# Reading a minibinder interface, mutation by mutation

One arginine on the target meets the starting binder through packing, hydrogen bonds and a salt bridge all at once. The target is a flavin reductase like domain-containing protein from Actinomycetes, and the binder has 79 residues.

Target: MSRPDNVGMTLTSRNPTDTSLAMRHVLAGFPTGIAVIAAHLGGRTVGLSANSLVSVSLDPPLVAISFAKTSTSWPLLRRAPRWGISILGEDSSDVLTRMRRPSAERFDGIEMSADGDAAHVVGSLATLTVELAREIEAGDHVLTLLHVLDLDRDDEQLPLVFFGSRTHRLSA

Starting binder: GITVDLAPYGITRDEAESILKEQGLEDKVKGAEIKTSKNAVTAESIFLEMDMDEEEAKKKLKEMKIEVIKNVLKDLGLI

The predicted pose of the binder on its target:
Amino acid sequence: MSRPDNVGMTLTSRNPTDTSLAMRHVLAGFPTGIAVIAAHLGGRTVGLSANSLVSVSLDPPLVAISFAKTSTSWPLLRRAPRWGISILGEDSSDVLTRMRRPSAERFDGIEMSADGDAAHVVGSLATLTVELAREIEAGDHVLTLLHVLDLDRDDEQLPLVFFGSRTHRLSA
Amino acid sequence: GITVDLAPYGITRDEAESILKEQGLEDKVKGAEIKTSKNAVTAESIFLEMDMDEEEAKKKLKEMKIEVIKNVLKDLGLI
């Protein structure tokens, strides 16, 4: 009596594109929030949206975000002394839609507030102000460890959720 | 019969049929079963990770799906 072969997709022998799609498909089953990372630099707001925000440490207070090495926003954010992180509430899907625009237009029409060079989306579920503590090369990404300087949360909001490669309202 | 399994890659039936038609590959899969996913990997996944605008992300995603379909067909000896 033989066991069925339970070997799933083997990634070590596959084309990187095949691996990328499989990773995205499988990992889309792990729900996340969505954050906007932004700073003021040279008289304008620079940044991007991401779903890689994760808590790392409570003492010292650290979070992490990864950036693709091909990101045009990462080299700009890296030059700013502080970054704003804005976790989006479920009523802010319009912000995410605007973030899909080319980087030069990305923040046009989005109401932002400032904490020095850090920029936050007004009306967000939560905000953090961070500074870059460490950069770690991680394949085709840079993993950044970020020291949390300030944080706040609006307890009345529900999150915009990323699951199954789409956004969802938690209340839906 | 031969099964062309696209489900692990988040490729839907509509996407697979469109790509096979556009790439002139419909005859190559004649008589094969094509398995697909109900849930697409979308441009949203590319946009969030890769810092691309929406149009760039859609184009990149389609190129990736075309490449995956061709790789699967090559592995099966169909192309």

That arginine is target R24. All structures and binding outcomes here are computed rather than measured. Each step mutates the baseline, the best binder so far.

## Step 1

Q: Binder loop residue D51 hydrogen-bonds to target S71, T72 and S73 and pairs with R106, while N71 in helix 4 bonds to target D18. Should D51Q with N71K be considered a gain-of-binding variant?

A: No, it loses much predicted binding. The lysine pairs with target D18, but the glutamine shifts to the target backbone at S66 and A68. Losing the aspartate's network is the likely cost.

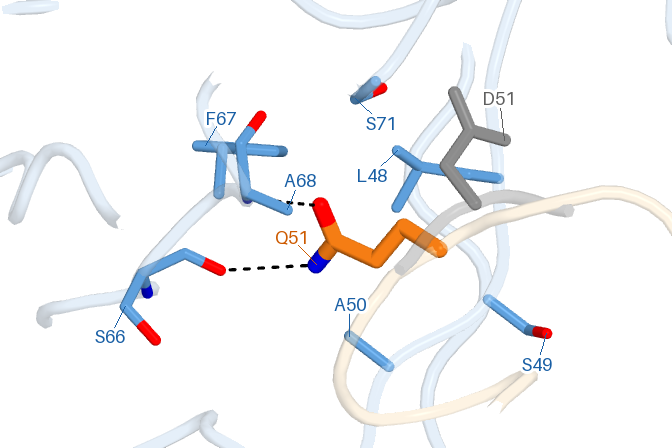
D51Q, old side chain gray and new orange, with target S66, A68 and S71 in blue. In every panel, a dashed line is a polar contact in that particular model; a bond that most other predictions lack is treated as absent in the text.

## Step 2

Q: In a binder loop, N39 grazes target H25 and V41 rests on target R24 and H25. How does the N39L, V41S variant bind?

A: More weakly than the baseline, by prediction. Leucine adds no contact and serine gives up valine's packing, which may loosen the loop.

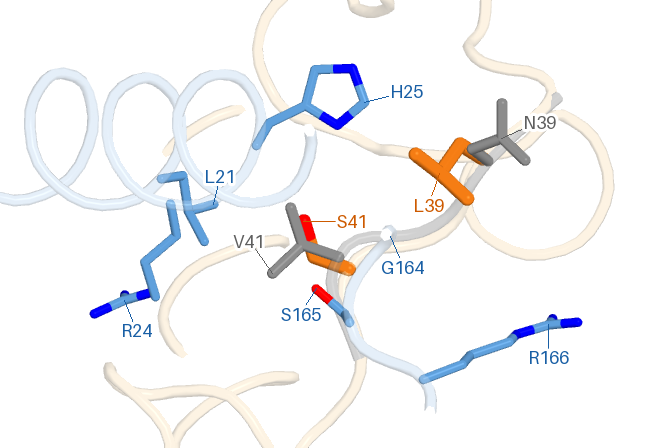
V41S and N39L near target R24, H25 and S165.

## Step 3

Q: Binder loop residue P8 brushes target H25, and E67 in helix 4 hydrogen-bonds to target T17. Before I order P8A with E67K, does the pair hurt binding?

A: Yes, predicted binding suffers. Lysine loses that bond, perhaps outweighing a new one from the binder's A7 backbone to target H25.

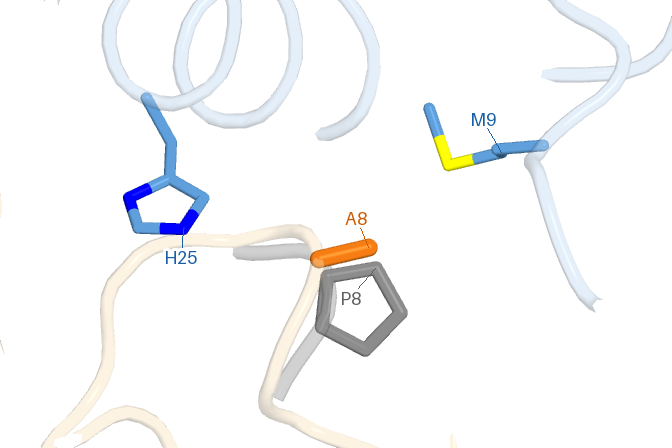
P8A beside target M9 and H25.

## Step 4

Q: In binder helix 3, E44 pairs with target R100, L48 nestles against target S49, A50, N51 and F162, and E49 pairs with target R24. Do E44D, L48V and E49K weaken the interaction?

A: Yes, the modelled interaction weakens. Aspartate keeps its salt bridge, but valine reaches only target A50 and lysine finds no stable partner. Either loss could matter.

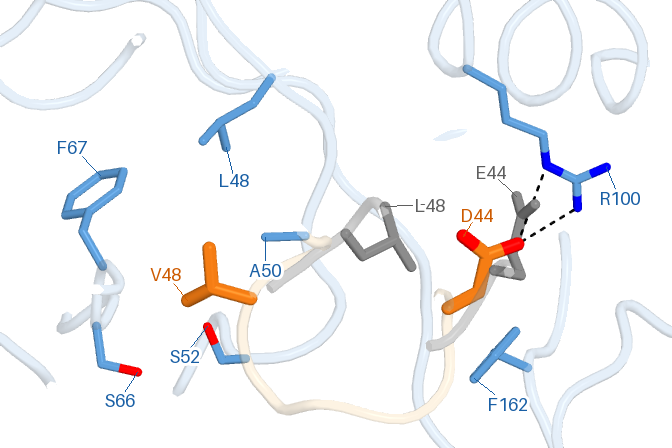
L48V and E44D near target A50, R100 and F162, with the old binder laid onto the new pose.

## Step 5

Q: Binder E44 touches target R100 and F162, and binder D51 holds its polar network. Is the E44D, D51F variant worse than the baseline?

A: Yes, it is predicted to be far worse. The shorter acid leaves target F162, and phenylalanine merely leans on target S71. The missing polar bonds probably dominate.

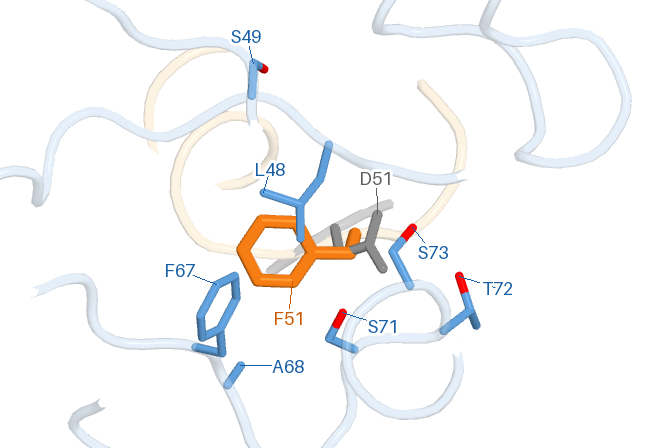
D51F beside target S71, T72 and S73.

## Step 6

Q: Binder M50 in helix 3 skims target A68, beside the D51 network. Does M50W with D51Y count as a gain?

A: No, computed binding falls sharply. Tryptophan makes no lasting contact, and tyrosine packs against target L48 and S71 without aspartate's bonds. Bulk seems a poor substitute for a small acid.

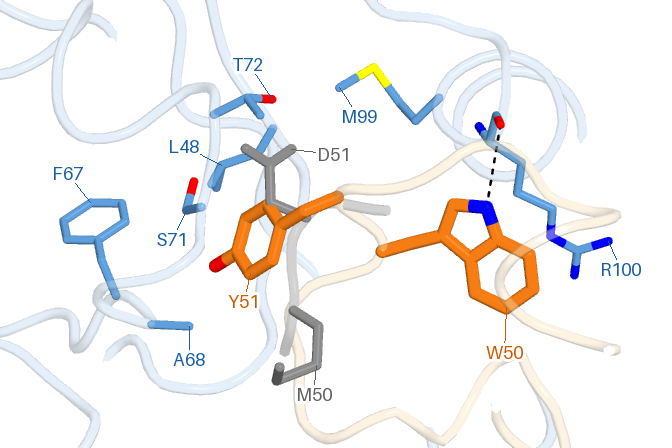
D51Y and M50W near target L48, A68 and S71.

## Step 7

Q: In binder helix 4, E54 shares a backbone hydrogen bond with target R100, and N71 contacts target D18. How does the E54R, N71S variant compare?

A: It is expected to bind more weakly. Arginine keeps the backbone bond but puts positive charge near target R100. Serine bonds to target N15 and D18 but loses packing. Both may contribute.

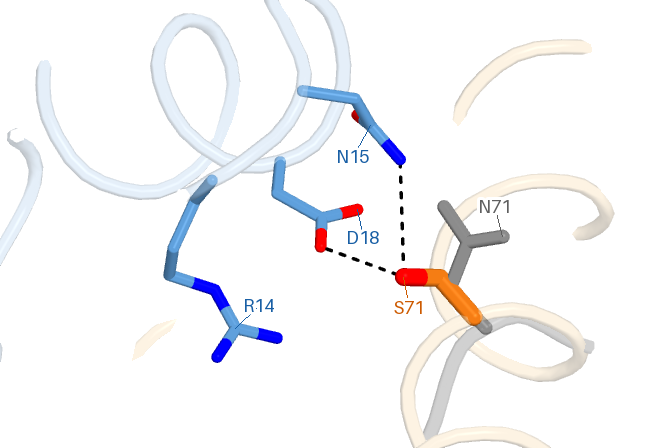
N71S with target R14, N15 and D18.

## Step 8

Q: Binder K58 and D75, in helix 4, have no persistent target contacts. Would K58E with D75R hurt binding?

A: No, the pair is predicted to help, and it joins the baseline. The arginine forms a salt bridge with target D18, a plausible gain despite target R14 nearby. The glutamate finds no partner, though its charge could act at a distance.

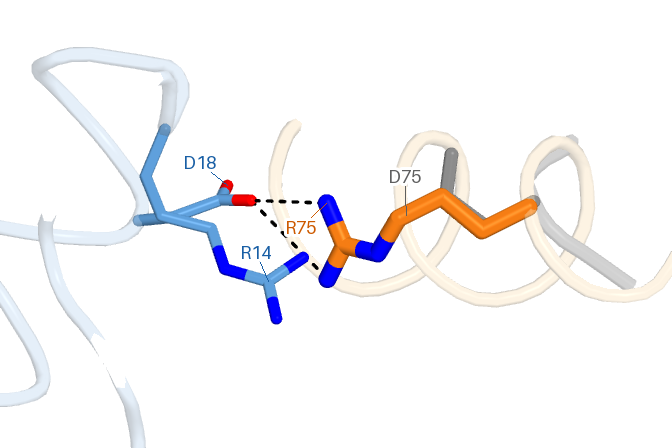
D75R with target R14 and D18.

## Step 9

Q: Binder F47 in helix 3 lies against target R100, and binder E67 bonds to target T17. Do F47L and E67D weaken the interaction?

A: Yes, in the prediction they do. Leucine still meets target R100, but aspartate appears too short to keep the bond to T17.

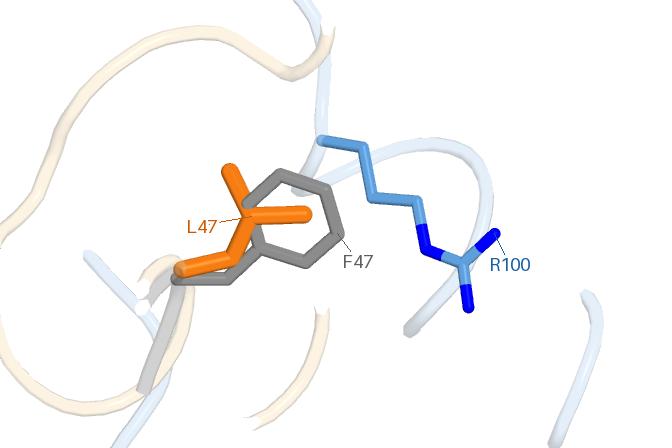
F47L beside target R100.

## Step 10

Q: Binder E49 bonds to target R24 and H141 but sits near the target's acidic D140. Binder E54 holds target R100 by its backbone. Is the E49S, E54L variant worse?

A: No, it is predicted to be better, and both mutations carry forward. Serine bonds to target R24 and, through its backbone, H141, while leucine adds packing on target R100. Binder L48 also reaches target I34. Reduced repulsion and closer packing may both help.

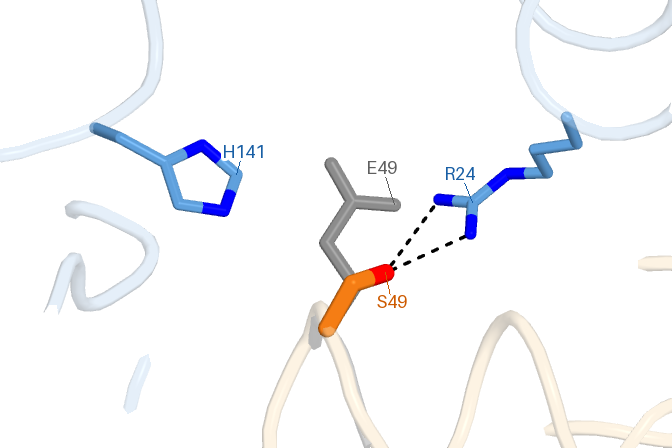
E49S with target R24 and H141.

## Step 11

Q: Binder I46 in helix 3 rests on target R24, and M64 in helix 4 on target T17 and L21. Is I46L with M64E a gain-of-binding variant?

A: No, predicted binding is about neutral, so the baseline stays. Both replacements keep the same partners, suggesting some tolerance here.

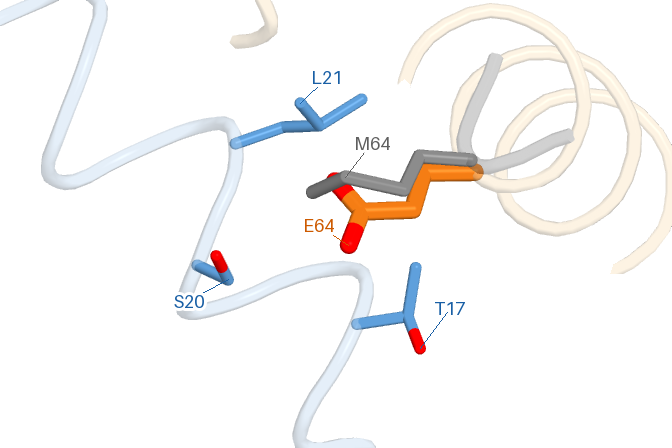
M64E near target T17, S20 and L21.

## Step 12

Q: Binder loop residue Y9 covers target M9, D18, L21 and A22, and binder S49 bonds to target R24 and H141. How does the Y9M, S49T variant bind?

A: About as the baseline does, by prediction, and it is not kept. Methionine loses only target A22 and threonine preserves serine's bonds, which probably explains the tie.

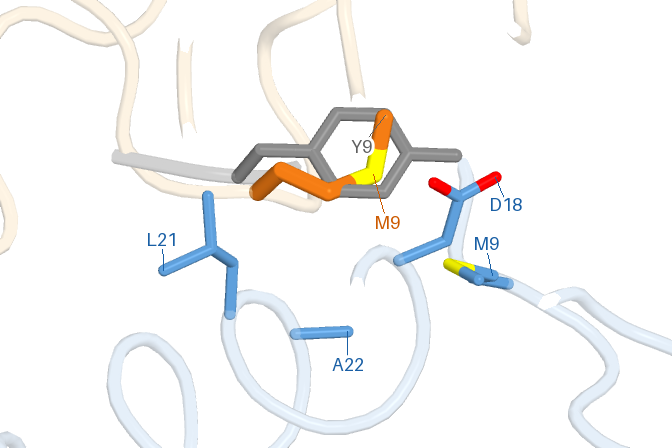
Y9M with target M9, D18, L21 and A22.

## Step 13

Q: Binder loop residues P8 and G10 lightly touch target H25, and binder N71 contacts target D18. Before I order P8N, G10D and N71S together, do they hurt?

A: Yes, modelled binding suffers badly. Aspartate bonds to target H25, binder V41 loses its hold there, and serine again gives up packing on target D18. A side chain replacing glycine may crowd the neighbouring loop.

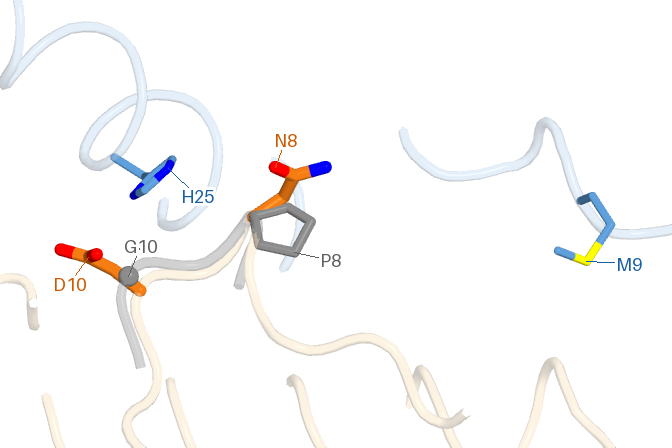
P8N and G10D near target M9 and H25.

## Step 14

Q: Binder Y9 and V68, the latter in helix 4, both lie on target D18 and L21. Do Y9V and V68Y weaken the interaction?

A: Yes, the computed interaction weakens. The new valine loses target M9 and D18, while the new tyrosine trades target T17 for M9. Moving the ring apparently fails to restore the fit.

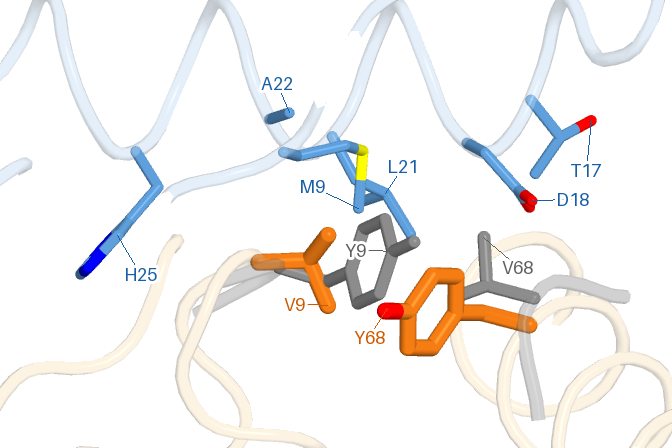
Y9V and V68Y with target M9, T17, D18 and L21.

## Step 15

Q: Binder L48 packs among target I34, A50 and F162. In helix 4, K65 grazes target L21 and R75 pairs with target D18. Is the L48E, K65R, R75E variant worse?

A: Yes, far worse in prediction, although binder E48 pairs with target R100 and binder E75 with target R14. Position 65 stays peripheral. Placing charge in a largely nonpolar pocket and losing the bridge to target D18 are likely costs.

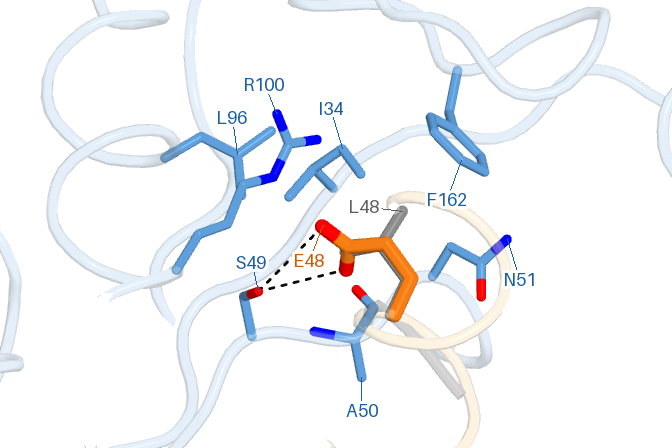
L48E among target I34, S49, A50, R100 and F162.

## Step 16

Q: Binder loop residues G10 and S37 only brush target H25. Should G10N with S37Q be considered a gain?

A: No, predicted binding drops steeply. Both new side chains engage target H25, yet binder T42 loses hydrogen bonds to target S165. Added bulk may displace its loop.

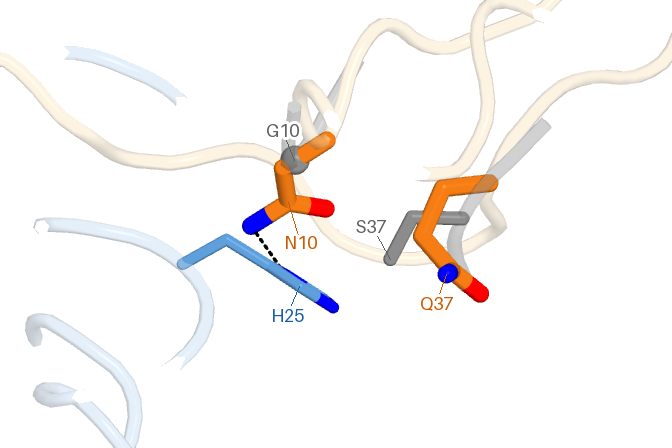
G10N and S37Q beside target H25.

## Step 17

Q: Binder V41 rests on target R24 and H25, and its loop neighbour T42 bonds to and packs against target S165. How does the V41F, T42N variant compare?

A: It is expected to bind far more weakly. Phenylalanine leaves target H25 for L21 and S165, and asparagine keeps only part of threonine's grip. This loop seems to need compact side chains.

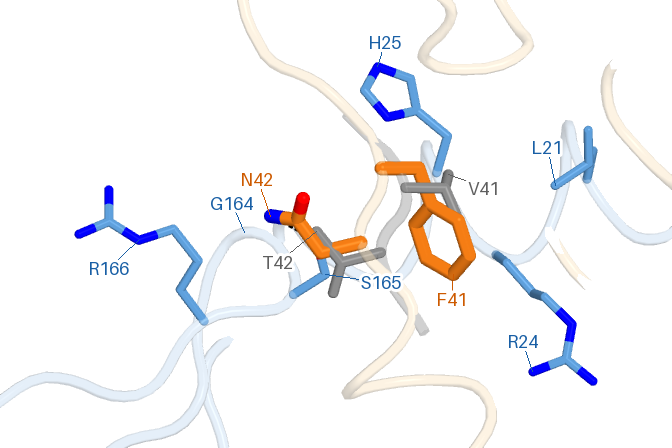
V41F and T42N near target L21, R24, H25 and S165.

## Step 18

Q: Binder F47 contacts target S49, L96, M99 and R100. Binder I46 meets target R24, and binder M64 target T17 and L21. Would I46L, F47I and M64E hurt binding?

A: No, they help in the prediction and are kept. Isoleucine touches only target R100, the other replacements keep their partners, and binder E44 gains target L96. Since I46L with M64E was neutral, F47I appears decisive in this combination, though the contacts do not clearly explain why.

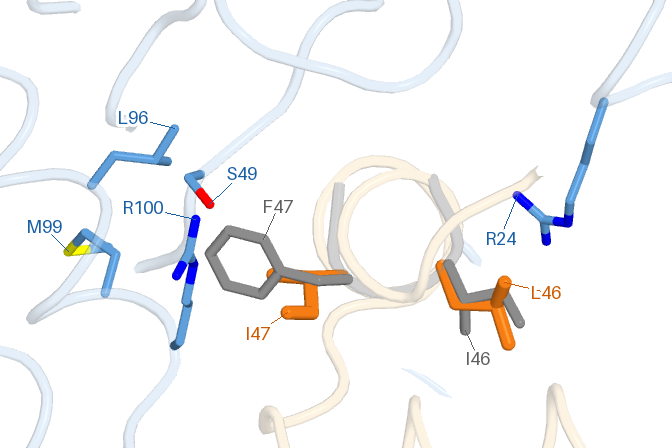
F47I and I46L with target R24, L96, M99 and R100.

## What the target wants

The best design overall: GITVDLAPYGITRDEAESILKEQGLEDKVKGAEIKTSKNAVTAESLILSMDMDLEEAEKKLKEEKIEVIKNVLKRLGLI

It carries I46L, F47I, E49S, E54L, K58E, M64E and D75R, and is predicted to bind far better than the start, with a confidently modelled interface.

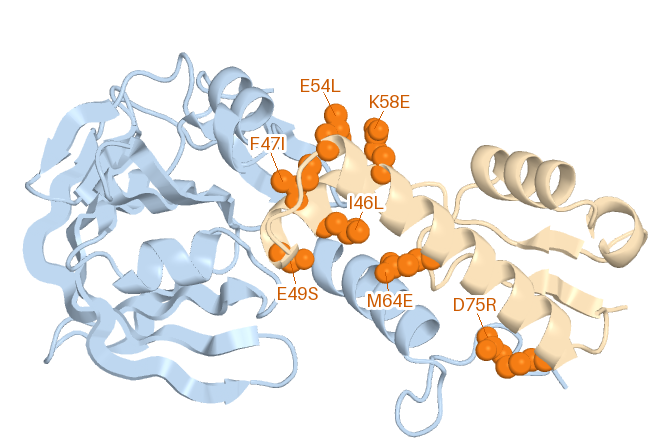
The final complex, target pale blue and binder pale orange, with side chains that differ from the start as orange spheres.

Mutations came in groups, so preferences at single positions are inferences. The predictions favor aspartate at binder position 51 for the target's S71, T72, S73 and R106, and leucine at 48 for the pocket by target F162. They also favor compact V41 and T42 in the binder loop facing target H25 and S165.

Around these anchors, they favor a small hydroxyl at binder position 49, isoleucine at 47, leucine at 54 and a large, mostly nonpolar residue at 9. Binder E67, N71 and R75 supply polar partners for target T17 and D18.

They disfavor replacing binder D51 with larger neutral residues, shortening or charging binder L48, and adding bulk near target H25, especially at binder G10, even when that creates new hydrogen bonds.